Designing an antibody Fv against Moritella RaiA

The binder covers a largely helical surface of RaiA, a ribosome-associated translation inhibitor from Moritella. Two helices rich in lysine and arginine form most of this surface, with an adjoining loop. Every structure and outcome here is predicted, and no binding measurements are involved.

Target sequence: MTFEITSKEIKVTAPMREKLAMKYAKLERFNIPMINPHVTITKDKNCIKKLEASIHLPQGQLLAVSEGEDLYAAITILGQKLERQLNKYSDKHAAHSSGKEQCRAGVISGEELPDEKVSDDELEVAEY

Starting Fv: VH: QVQLVQSGAEVKKPGSSVKVSCKASGYTLKSHPLEWVRQAPGQGLEWMGIINQNTGRSDYNQRFKGRVTITADESTSTAYMELSSLRSEDTAVYYCARIAIPRTPVFDLWGQGTLVTVSS VL: DIVMTQTPLSLSVTPGQPASISCRSSQSLLDINGNSYLHWYLQKPGQSPQLLIYEASNRFSGVPDRFSGSGSGTDFTLKISRVEAEDVGVYYCMQDEDVPWTFGQGTKLEIK

Here is the predicted structure of the unmutated complex.
Amino acid sequence: MTFEITSKEIKVTAPMREKLAMKYAKLERFNIPMINPHVTITKDKNCIKKLEASIHLPQGQLLAVSEGEDLYAAITILGQKLERQLNKYSDKHAAHSSGKEQCRAGVISGEELPDEKVSDDELEVAEY
Amino acid sequence: QVQLVQSGAEVKKPGSSVKVSCKASGYTLKSHPLEWVRQAPGQGLEWMGIINQNTGRSDYNQRFKGRVTITADESTSTAYMELSSLRSEDTAVYYCARIAIPRTPVFDLWGQGTLVTVSS
Amino acid sequence: DIVMTQTPLSLSVTPGQPASISCRSSQSLLDINGNSYLHWYLQKPGQSPQLLIYEASNRFSGVPDRFSGSGSGTDFTLKISRVEAEDVGVYYCMQDEDVPWTFGQGTKLEIK
Repeated sequence: MTFEITSKEIKVTAPMREKLAMKYAKLERFNIPMINPHVTITKDKNCIKKLEASIHLPQGQLLAVSEGEDLYAAITILGQKLERQLNKYSDKHAAHSSGKEQCRAGVISGEELPDEKVSDDELEVAEY
Repeated sequence: QVQLVQSGAEVKKPGSSVKVSCKASGYTLKSHPLEWVRQAPGQGLEWMGIINQNTGRSDYNQRFKGRVTITADESTSTAYMELSSLRSEDTAVYYCARIAIPRTPVFDLWGQGTLVTVSS
Repeated sequence: DIVMTQTPLSLSVTPGQPASISCRSSQSLLDINGNSYLHWYLQKPGQSPQLLIYEASNRFSGVPDRFSGSGSGTDFTLKISRVEAEDVGVYYCMQDEDVPWTFGQGTKLEIK
């Protein structure tokens, strides 16, 4: 399974589908059910491509946007934005569901605490 | 006590199939994605695929598309990798490996490996 | 597929001396936050691989501080400040920027 793609003015080619499928496969590593994964592709008068992703999660949703002249570069950035949001979602929900493991955190995984360098336009997503 | 224990070595003929098991203990199998990596004798590591137990979805390295099936049985805490239409170049040690969650999707736990020898 | 190229493929080091292993990717592994999708594993003789360094420079839990990673984009380095006998094995870099995940060819570290 991968993203359902809607495109208004750009033909969705097999290479484009494959690139998006590779980004979706990377998100599956987070072990979170993803519902109705969707990407909308539009192009403005200046040939700037805009990709908008929407994914529903059990207790939230992901909304990410990327833009650029190079469609494949925009797909890469979109994937990275979605991955960052999933990291944040997963960290929050793992803490809620296994708080005792956090209390054993004298043994840490070696990962730093979450640093949120996420811009406002990326995280104005409603989360339940 | 967190560990992944794989099934024992197997000798197979070309054209047959092999199914390697990987039993998780000390943690809930579905709480971490499980991936499979192989290593041919004297060669490096090659990623085969992943299973996400929460969705039941699997993704495979295109090199193995059509020949590899990765499954899991939560009730026995065991994942499986089946490789069909075996060839001599499939002779390798097969590893299952767990993805660390939530922060970094890296392999933080590996099974001991299962040698599969394909010979006539 | 992203090709990962390691140099050297074999390294013989006198105990107590430093060692350095390079890894180059065919594509940038840098994300928009400045982190890198590059990891280092060690496979000791007769053992499964074990994680050493994740995201180019972060030591995994329990890894001695004589191991350090550096680099960004396409060029990465693993350094061992003082090689010990227990460091013998094959070192692999690995990327997870794009599927399929790929490994370098490995660098065999030997003592002497």

Numbering is sequential along each chain. Binder residues carry VH or VL; all others belong to RaiA. The starting Fv is the first lead.

1. Predicted binding for VH P33N + VL D96N is weaker than for the current lead. VH Pro33 rests against Arg29 and Asn31, while VL Asp96 forms a salt bridge with Arg29. The candidate has no reliable pose. Losing that charge pair is a plausible cause, but the edits cannot be separated.

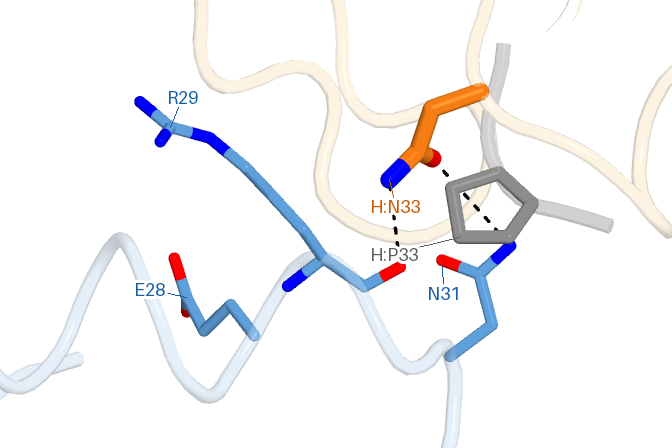
VH P33N near Glu28, Arg29 and Asn31, with the old side chain gray, the new one orange and target residues blue. These views use one predicted model apiece and draw its polar contacts as dashes; the text follows the consensus of the predictions, so the two can differ.

2. If you make VH P102N, predicted binding stays put. This CDR-H3 proline only grazes Phe30, Asn87, Ser90 and Asp91, and asparagine just brushes Asn87. Packing against Phe30 passes from VH Ile101 to VH Pro105, perhaps an even exchange. The edit is not kept.

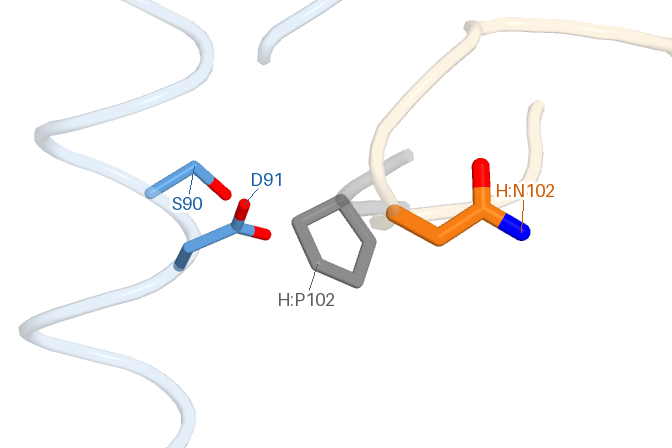
VH P102N beside target Ser90 and Asp91.

3. The computed verdict on VH S31N + VL W101R is reduced binding. VH residue 31 skims Asn31 either way. VL Trp101 lies against Lys26 and Arg29, and arginine replaces that packing with a positive charge near Arg29, suggesting repulsion. VL Tyr37 also loses Lys26, although VH Ile99 gains Arg29. Both edits are dropped.

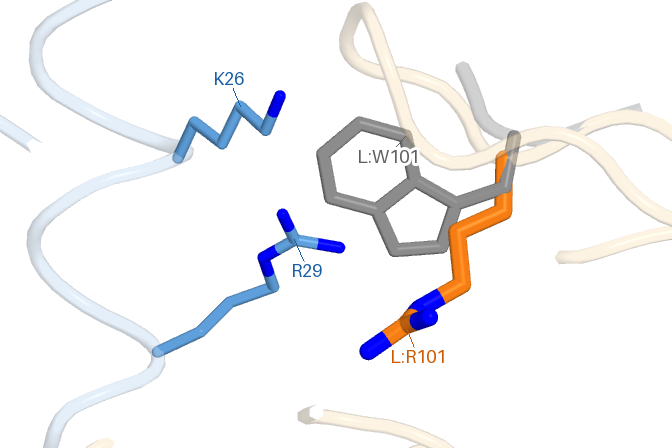
VL W101R with target Lys26 and Arg29.

4. When VL Y37E is applied, binding is expected to weaken. This CDR-L1 tyrosine meets Lys26 and Glu83 and hydrogen-bonds to the latter. The candidate cannot be placed with confidence, but glutamate removes the ring and may repel Glu83. Tyrosine stays.

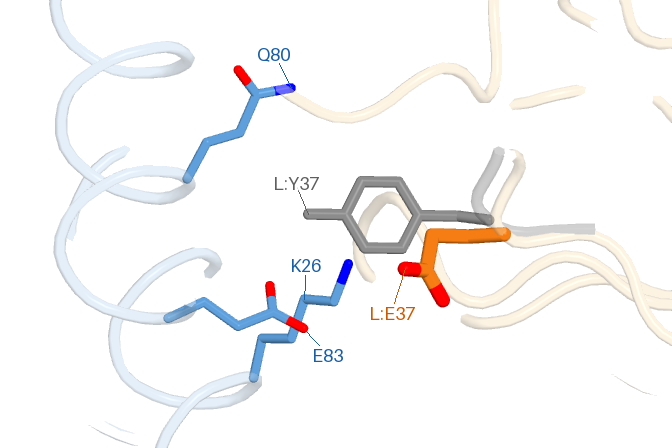
VL Y37E among target Lys26, Gln80 and Glu83.

5. VH P33A is predicted to be strongly favorable to binding. Alanine preserves the CDR-H1 packing against Arg29 and Asn31. In CDR-H2, VH Asn52 gains hydrogen bonds to Glu28 and the Ile32 backbone, and the VH Gln53 backbone gains one to Asn31. A smaller, less constrained residue may let the neighboring loop settle closer. This candidate becomes the current lead.

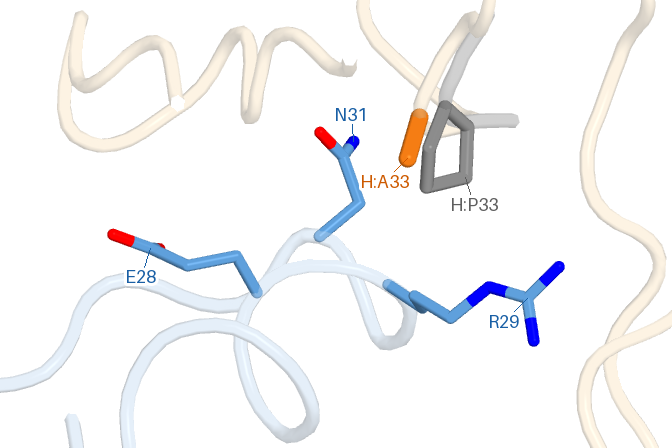
VH P33A beside target Glu28, Arg29 and Asn31.

6. Modelled binding for VH A33Y + VH R57H is far weaker than for the current lead. VH Arg57 contacts Met1 and Tyr24 and pairs with Glu28. No dependable pose emerges. Tyrosine may crowd Arg29 and Asn31, while the shorter, mostly neutral histidine may lose arginine's contacts. Neither edit is kept.

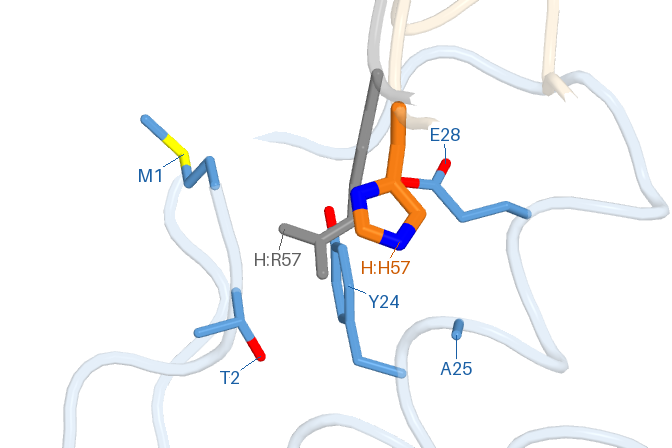
VH R57H, laid onto the earlier design's pose, near target Met1, Tyr24 and Glu28.

7. If you make VH F107Y + VL N33Y, predicted binding goes up. Either ring at VH 107 only grazes Arg29. VL Tyr33 still lies against Arg84 but lacks asparagine's hydrogen bond to it, and VH Arg57 loses its Glu28 contacts and its hydrogen bond to Met1. An aromatic face may suit Arg84, but the contacts do not explain the gain. Both edits enter the current lead.

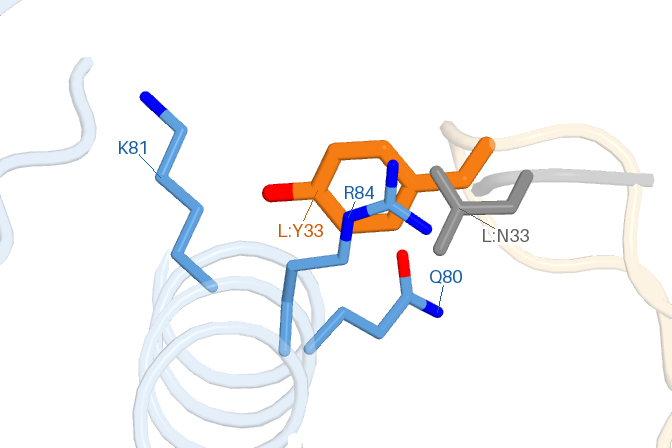
VL N33Y with target Gln80, Lys81 and Arg84.

8. The computed verdict on VH P105L is essentially unchanged binding. Leucine, like proline, sits against Arg29 and Phe30 and hydrogen-bonds to Arg29 through its backbone. Such a bond needs no particular side chain, which may explain the tolerance. Proline stays.

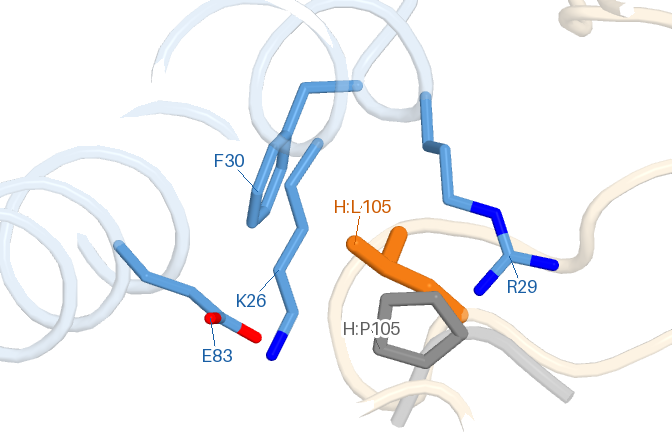
VH P105L near target Lys26, Arg29, Phe30 and Glu83.

9. When VH P102Y + VH P105N is applied, binding is expected to hold steady. In the current lead, VH Pro102 rests against Ser90, Asp91, Ala94 and Ile108; tyrosine retains only Asp91. VH Asn105 keeps proline's contacts, and VH Ile101 gains Phe30, possibly offsetting the loss. The pair is set aside.

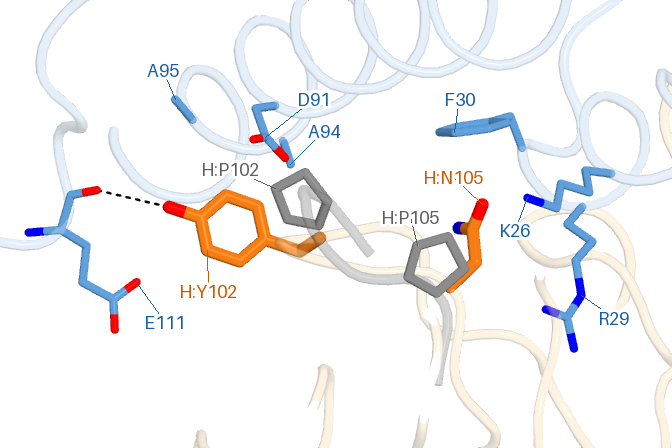
VH P102Y + VH P105N with target Arg29, Phe30, Asp91 and Ala94.

10. VH P102G + VL D31F seems inconsequential for predicted binding. Glycine trades proline's packing for a backbone hydrogen bond to Ser90, while VL Phe31 reaches Arg84 as well as Gln80. VH Arg57 regains its bonds to Met1 and Glu28, and the VL Leu30 backbone bonds to Gln80. Lost packing and added flexibility may cancel these gains. Neither edit is kept.

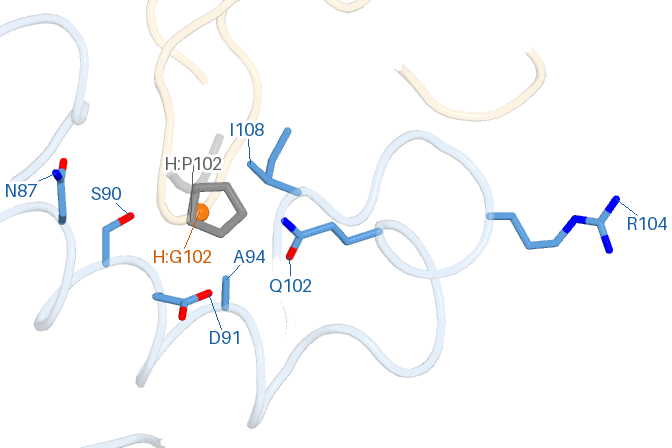
VH P102G near target Asn87, Ser90, Asp91 and Ala94.

11. Predicted binding for VH T55V is about level with the current lead. Threonine and valine have similar shapes, and both meet target Pro33 from CDR-H2, so the hydroxyl appears dispensable. Threonine stays.

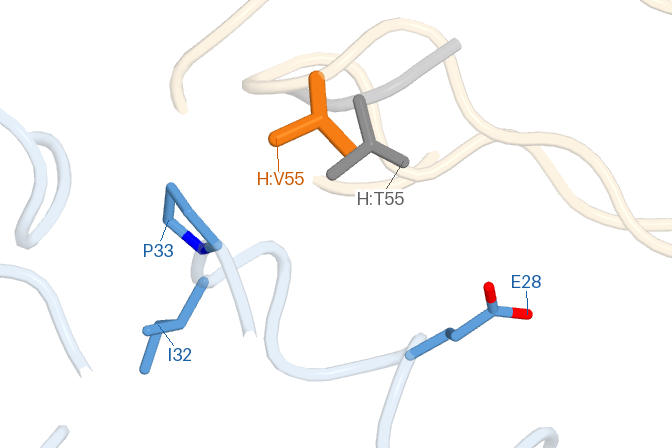
VH T55V beside target Glu28, Ile32 and Pro33.

12. If you make VH S31N alone, modelled binding hardly moves. A backbone hydrogen bond to Asn31 gives way to a glancing contact, and the edit is not kept. This tolerance points to VL W101R as the likelier problem in candidate 3, although the lead has since changed.

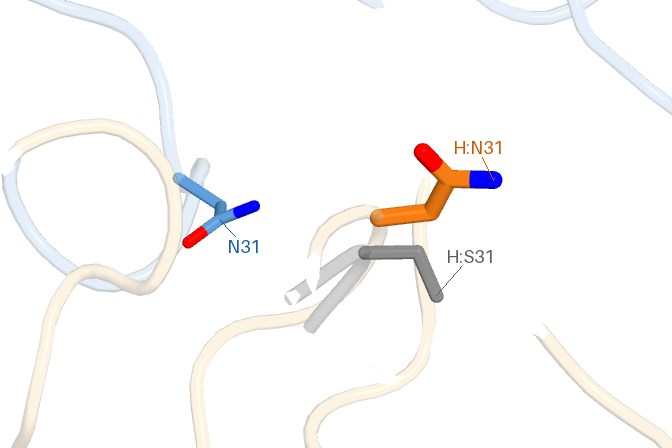
VH S31N beside target Asn31.

13. The computed verdict on VH S58T + VL W101F is improved binding. Neither residue at VH 58 makes lasting contact with RaiA, and the smaller VL Phe101 preserves the packing against Lys26 and Arg29. VH Asp59 no longer sits close to Glu28, which may relieve repulsion. Either edit could be responsible, and both join the current lead.

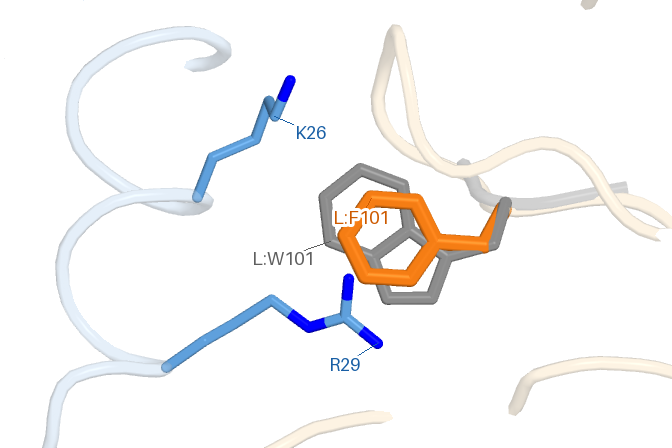
VL W101F with target Lys26 and Arg29.

14. When VH N54K is applied, binding is expected to remain much the same. Lysine keeps the packing against Asn31 and Pro33 and the bond from its own backbone to Asn31. Only asparagine's side-chain hydrogen bond disappears, suggesting that it contributes little. Asparagine stays.

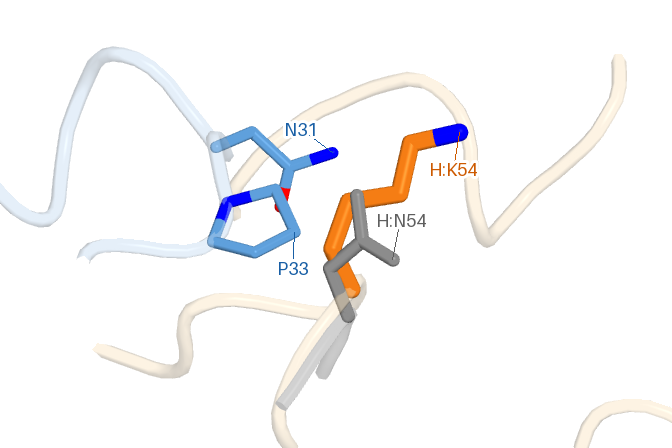
VH N54K near target Asn31 and Pro33.

15. VH P105L + VL D31N appears neutral for predicted binding. Leucine again preserves the contacts with Arg29 and Phe30, and VL Asn31 meets Gln80 as aspartate does. VL Tyr33 gains Gln80 while VL Glu97 loses its salt bridge to Lys23, possibly a balanced trade. The pair is set aside.

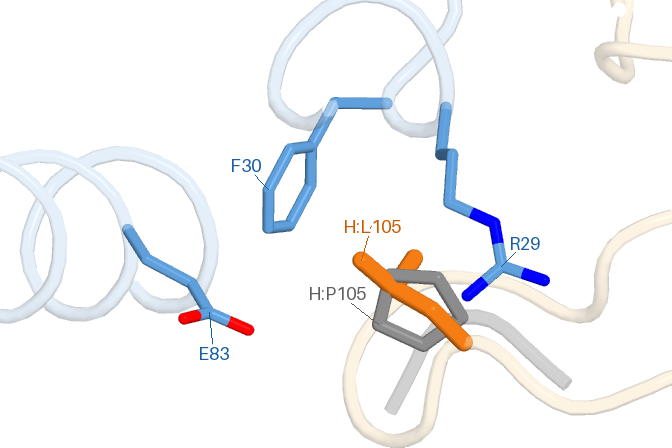
VH P105L beside target Arg29, Phe30 and Glu83.

16. Predicted binding for VH A33K + VH R57M is weaker than for the current lead. Lysine still meets Arg29 and Asn31 but brings bulk and positive charge. Methionine loses Glu28 and only brushes Met1. VH Ile50 loses Glu28, and VH Asn52 loses its Asn31 packing and Ile32 bond, although VL Tyr33 gains Lys81. Either edit may unseat CDR-H2, and both are dropped.

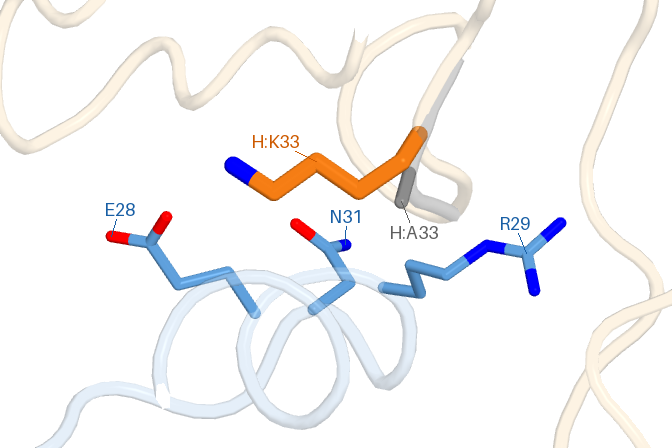
VH A33K with target Glu28, Arg29 and Asn31.

The best design overall is candidate 13, carrying VH P33A + VH S58T + VH F107Y + VL N33Y + VL W101F. Its interface is modelled with confidence, and its predicted binding is far better than that of the starting Fv.

Final Fv: VH: QVQLVQSGAEVKKPGSSVKVSCKASGYTLKSHALEWVRQAPGQGLEWMGIINQNTGRTDYNQRFKGRVTITADESTSTAYMELSSLRSEDTAVYYCARIAIPRTPVYDLWGQGTLVTVSS VL: DIVMTQTPLSLSVTPGQPASISCRSSQSLLDIYGNSYLHWYLQKPGQSPQLLIYEASNRFSGVPDRFSGSGSGTDFTLKISRVEAEDVGVYYCMQDEDVPFTFGQGTKLEIK

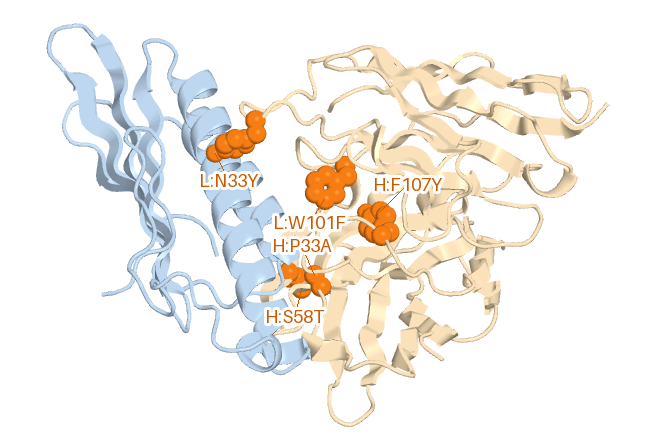
The final complex, with the target pale blue, the binder pale orange and side chains that differ from the start as orange spheres.

What does RaiA want from a binder? The predictions favor acidic side chains facing its basic helix: VH Glu35 and VL Asp96 pair with Arg29, VL Glu97 with Lys23, and VL Asp98 with Lys19 and Lys23. They favor an aromatic ring at VL 101 against Lys26 and Arg29, and tyrosine at VL 37 for Glu83. The clearest single gain comes from a small alanine at VH 33, accompanied by CDR-H2 hydrogen bonds to Glu28, Asn31 and Ile32. VL Tyr33 with VH Tyr107, and VL Phe101 with VH Thr58, are supported only as pairs.

VH 31, 54, 55, 102 and 105 and VL 31 tolerate the replacements tried without predicted benefit. The predictions disfavor an acid at VL 37. Less certainly, because those edits come in pairs, they argue against bulk at VH 33, positive charge beside Arg29, neutralizing VL Asp96 and replacing VH Arg57.